Designing a minibinder against a fimbrial usher protein

The target is the fimbrial outer membrane usher protein of Enterobacteriaceae.

Target sequence: MVDFETETSKPFYFLARRADGEPLTFGYEVEDDEGNNVGLVGQGSRVFIRTEKVPVSVKVATDKQQGLFCKITFDKQIDENNVYICR

Starting binder sequence: GEVVTEEVEVPVTVEVDENHEAIIDNRPLELLKAKGNKNPPPIVAADVTEDNGDYIFIIIVLYPDGRVVRYTERGPRTVTITIPVIVEVEQ

The predicted pose of the binder on its target:
Amino acid sequence: MVDFETETSKPFYFLARRADGEPLTFGYEVEDDEGNNVGLVGQGSRVFIRTEKVPVSVKVATDKQQGLFCKITFDKQIDENNVYICR
Amino acid sequence: GEVVTEEVEVPVTVEVDENHEAIIDNRPLELLKAKGNKNPPPIVAADVTEDNGDYIFIIIVLYPDGRVVRYTERGPRTVTITIPVIVEVEQ
């Protein structure tokens, strides 16, 4: 189904940590469910994405050499004060 | 309508706040959309590290085509870079 109401992408910001408690790596890329680069990890493990709507999930690179990612899942909203866990 | 394509140089300013953290001023990039640019703006991330009374700024730019460009700059509290941005405006 095509959602004709999606006219512009929106910025979202959130804090995230890896499951082991370590911060995400600054400058690493964030992908949507389709494999598109939609964001970056900022300073202090703050993630910035630009998507049309709050995604169900995103993948964040954790090891560029091995091509490893962890996944963050959202529940319809992104709370900028919450600390999400990337698994 | 016809689409006009051009490359423009857009300033991005990064400042250090009282907590020694980077704050990005990317309003010039956001203004391109308000002026009718059809391309999504690049995503910008920045970090800073204190170094002998100055800061080292690491600025990462992710373009819509997936290309990533890294800038490293040194300054006391603020740096401004310019980045090339492809704009497409329908006439």

Every structure and every effect on binding here is a computational prediction, not a measurement.

What is the expected binding outcome of the binder mutation I43R?

Prediction: Probably much weaker binding than the starting design. Ile43, on the binder's third strand, rests against target Phe48 and Arg50. With arginine there, no reliable complex is predicted, plausibly because a hydrophobic contact gives way to a positive charge beside another.

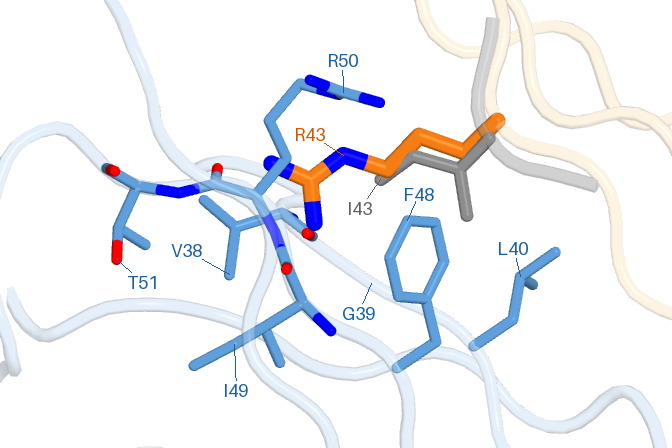
I43R overlaid on the earlier pose, with the old side chain gray, the new one orange, and target residues, including Phe48 and Arg50, blue. Only one of the repeated predictions is pictured each time, with dashes for its possible hydrogen bonds; the text counts only contacts that most of the models share.

Could G66Q strengthen the binder's hold on the target?

Prediction: No, binding likely stays level. Gly66, on the binder's fifth strand, only grazes target Asn37. Glutamine lies against both Asn36 and Asn37, but the added contact brings no evident benefit and is not kept.

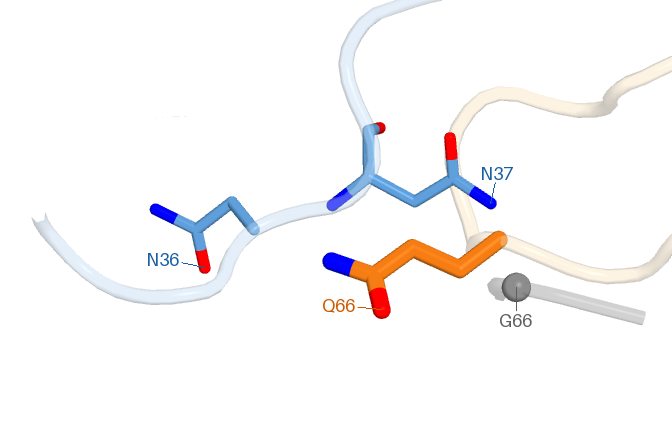
G66Q beside target Asn36 and Asn37.

How does the D47L mutant compare with the running best?

Prediction: It probably binds about as well. On the binder's third strand, aspartate and leucine both meet target Phe26 and Gln43, suggesting that the charge is dispensable. Binder Val48 gains a backbone hydrogen bond to target Gln43, yet the starting design remains the running best.

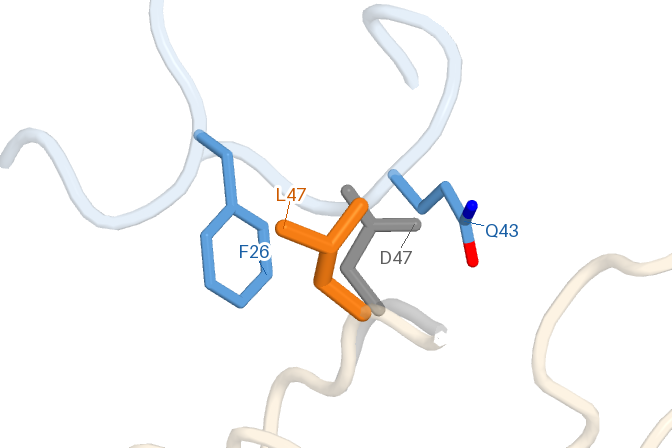
D47L with target Phe26 and Gln43.

Which way does binding move with I60V and L62N together?

Prediction: Sharply downward. On the binder's fourth strand, Ile60 touches target Phe26 and Leu40, while Leu62 covers target Asn37, Gly39 and Leu40. The mutant has no dependable placement. Shrinking one side chain and making the other polar may uncover Leu40, though this pair cannot separate the effects.

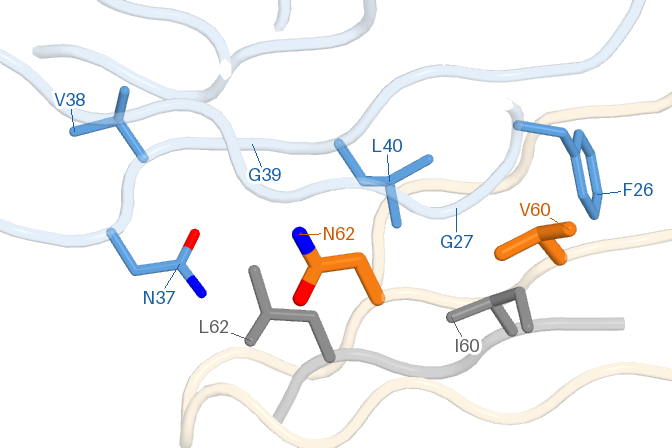
I60V and L62N near target Phe26, Asn37, Gly39 and Leu40.

In what direction, if any, would E30R with I60T move binding?

Prediction: Far downward, leaving no convincing bound arrangement. Glu30, on the binder's helix, has no lasting target contact. Threonine at binder position 60 is the likelier cause, since it would bring a hydroxyl against the target's nonpolar Phe26 and Leu40, but neither mutation is tested alone.

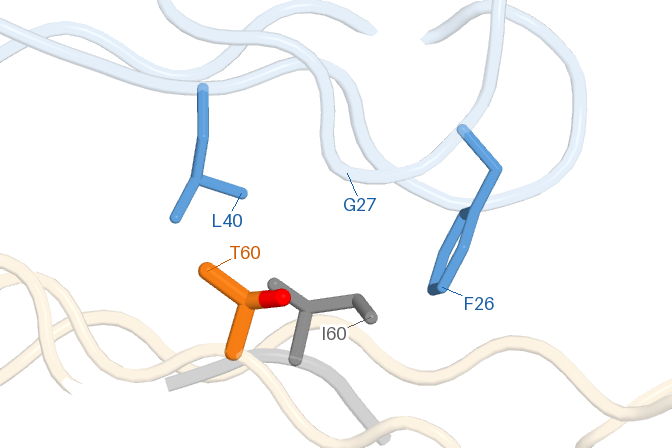
I60T with target Phe26, Gly27 and Leu40.

What should we expect from A22V combined with A45Y?

Prediction: Probably greatly diminished binding. Binder Ala22, on the second strand, makes a backbone hydrogen bond to target Gln43, and binder Ala45, on the third, touches target Leu40. The mutant cannot be placed with confidence. Tyrosine may be too bulky here, although valine could also disturb the hydrogen bond.

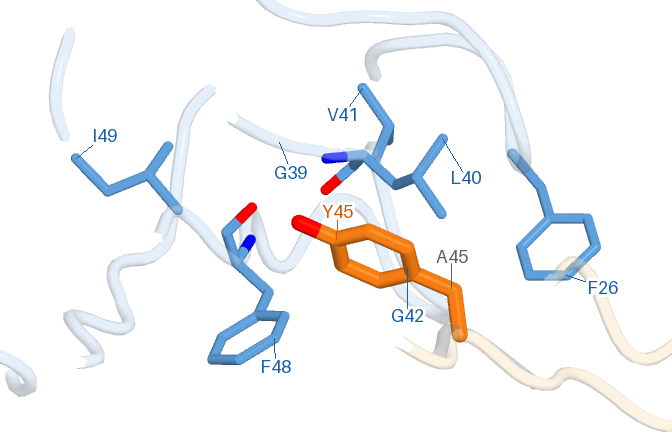
A45Y overlaid on the earlier pose, among target Phe26, Leu40 and Phe48.

Could H20G with I60V boost binding?

Prediction: Yes, it likely does, and this mutant becomes the running best. Binder position 20, on the second strand, has no persistent target contact before or after, and Val60 keeps isoleucine's contacts with target Phe26 and Leu40. The contacts do not explain the gain. Valine's acceptability does suggest that L62N drove the earlier loss.

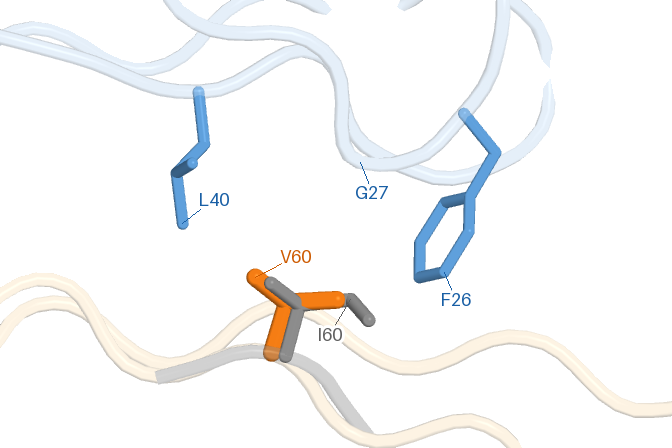
I60V against target Phe26, Gly27 and Leu40.

How does A45N fare against the running best?

Prediction: It probably binds far less well. In the running best, binder Ala45 leans on target Phe26. Asparagine yields no trustworthy complex, perhaps because its amide would be buried against a nonpolar surface without suitable hydrogen bond partners.

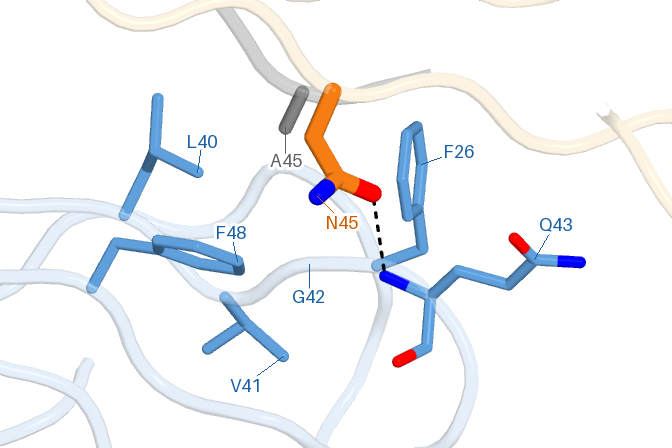
A45N among target Phe26, Leu40 and Phe48.

Which direction does binding take with V60W?

Prediction: Steeply downward. Binder Val60 fits against target Phe26 and Leu40, whereas the tryptophan mutant finds no settled position. Hydrophobicity alone seems insufficient, and the large indole ring probably lacks room.

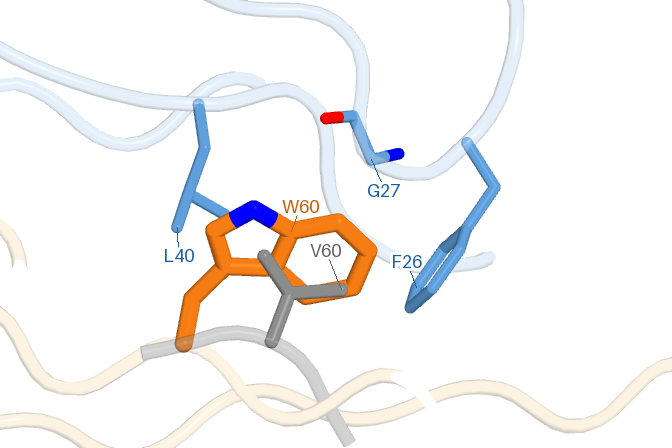
V60W beside target Phe26, Gly27 and Leu40.

Would I43V with E50K shift binding, and if so, which way?

Prediction: Downward, by a wide margin. Both sit on the binder's third strand, where Ile43 contacts target Phe48, Ile49 and Arg50, and Glu50 has no regular target partner. No credible complex remains. Losing a methyl group may loosen the packing, but the charge reversal could also contribute.

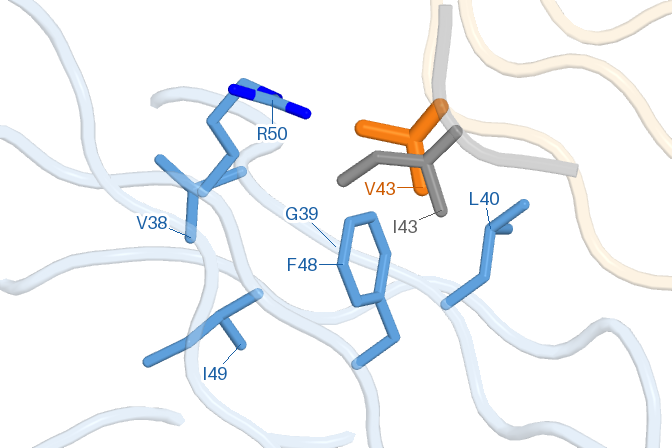
I43V near target Phe48, Ile49 and Arg50.

What is the expected outcome of L31E together with V44I?

Prediction: Probably improved binding, and both mutations are carried forward. Neither position 31 on the binder's helix nor position 44 on its third strand consistently touches the target, before or after. Neighbouring Ala45 regains contact with target Leu40, so the benefit may be indirect, and it cannot be assigned to either mutation.

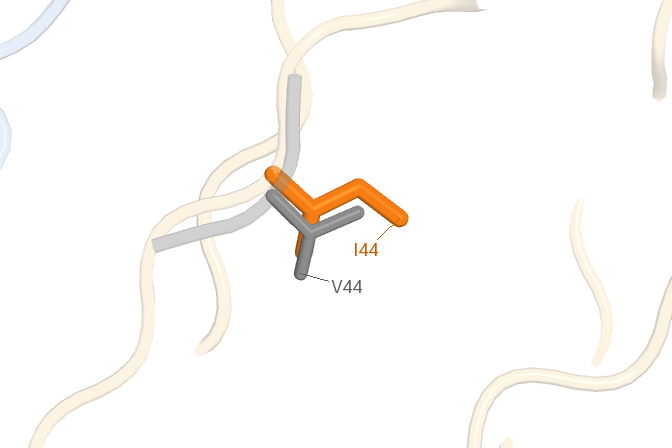
V44I, with no target residue near enough to be drawn.

Could A46T with G66I tighten binding?

Prediction: No, it likely weakens binding severely. Ala46, on the binder's third strand, only brushes target Phe26 and Gln43, while binder Gly66 now makes a backbone hydrogen bond to target Asn37. The mutant's placement becomes uncertain, and either mutation could be responsible.

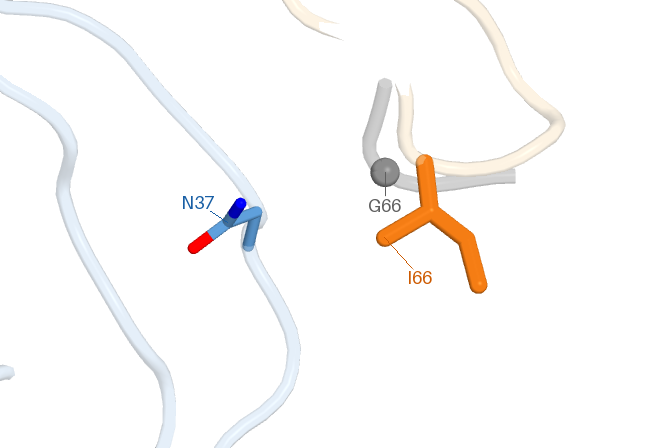
G66I overlaid on the earlier pose, next to target Asn37.

How does G66L alone compare with the running best?

Prediction: It probably falls far short, with no reliable bound structure. Leucine may disturb the backbone hydrogen bond between binder Gly66 and target Asn37. Glutamine is tolerated here in the starting design, but it is polar, and that design has no such bond to lose.

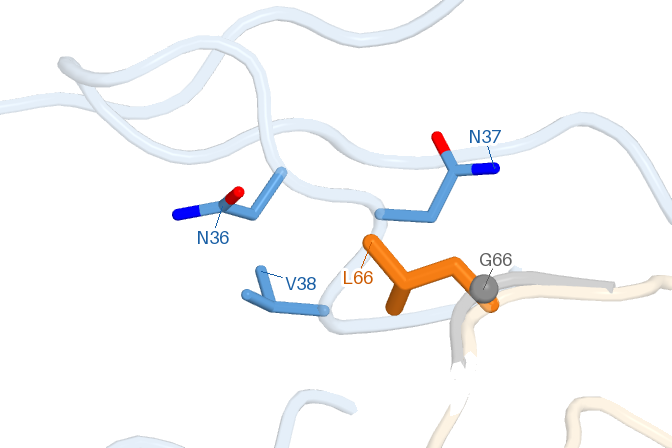
G66L overlaid on the earlier pose, near target Asn36, Asn37 and Val38.

Which way does binding move with I43K and E90D?

Prediction: Strongly downward. Binder Ile43 lies against target Arg50, while Glu90, on the binder's sixth strand, makes no sustained target contact. The mutant does not dock convincingly. As with I43R, a positive charge beside Arg50 is the likely problem, although lysine is not tested separately.

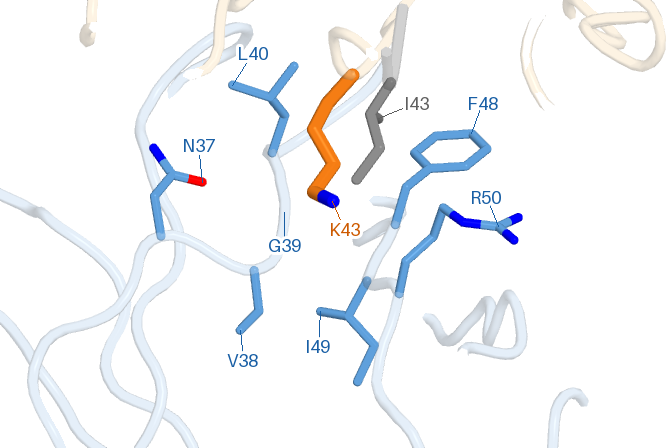
I43K with target Phe48, Ile49 and Arg50.

In what direction, if any, would A45V move binding?

Prediction: Upward, by a large step, giving a new running best. Binder Ala45 touches target Phe26 and Leu40. Valine keeps both and also reaches Val41, Gly42 and Phe48, apparently filling a hydrophobic hollow that alanine leaves partly empty. The gain comes despite the loss of a backbone hydrogen bond between binder Pro41 and target Arg50.

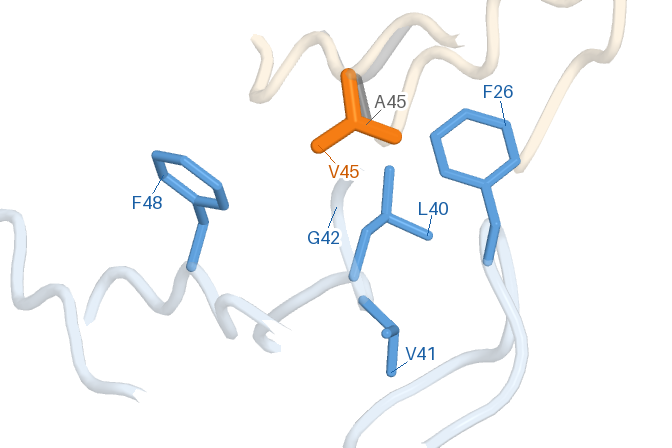
A45V among target Phe26, Leu40, Val41, Gly42 and Phe48.

What binding outcome is expected from V60L with G66A?

Prediction: Probably diminished binding, so neither is kept. Binder Leu60 retains valine's contacts with target Phe26 and Gly27 but loses Leu40, and binder Ala66 merely skims target Asn37, without glycine's hydrogen bond. Binder Val45 loses target Val41, and binder Val68 loses target Glu29. Binder Pro41 recovers its bond to target Arg50, and binder Arg70 moves clear of the like-charged target Lys64, but these apparently do not compensate.

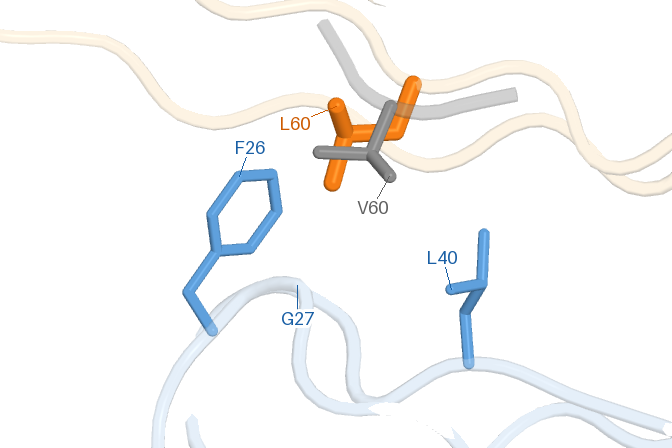
V60L beside target Phe26, Gly27 and Leu40.

The best design overall carries H20G, L31E, V44I, A45V and I60V. It has a confidently modelled interface and is predicted to bind far better than the starting design.

Final binder sequence: GEVVTEEVEVPVTVEVDENGEAIIDNRPLEELKAKGNKNPPPIIVADVTEDNGDYIFIIVVLYPDGRVVRYTERGPRTVTITIPVIVEVEQ

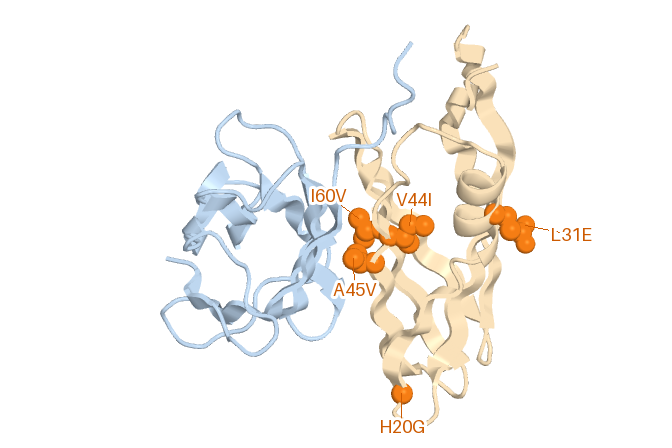
The final complex, with the target pale blue, the binder pale orange and side chains that differ from the start as orange spheres.

The predictions favor a binder whose strands lay closely fitted aliphatic side chains over target Phe26, Leu40 and Phe48. Valine at binder position 45 is the clearest gain. Around it, they favor isoleucine at 43 against target Phe48, Ile49 and Arg50, valine or isoleucine at 60 against Phe26 and Leu40, and leucine at 62 along Asn37 to Leu40. Binder Ile58, never varied, also meets Phe26, and position 47 accepts aspartate or leucine.

Polar contacts complete the modelled interface: backbone hydrogen bonds join binder Ala22 to target Gln43 and binder Gly66 to target Asn37, and binder Lys33 forms a salt bridge with target Glu7. Glycine is preferred at 66 once its bond is present. The predictions argue against positive charge at 43, asparagine at 45 and tryptophan at 60. Less certainly, because the evidence comes from paired mutations, they also discourage valine at 43, tyrosine at 45, leucine at 60 and polar side chains at 60 or 62.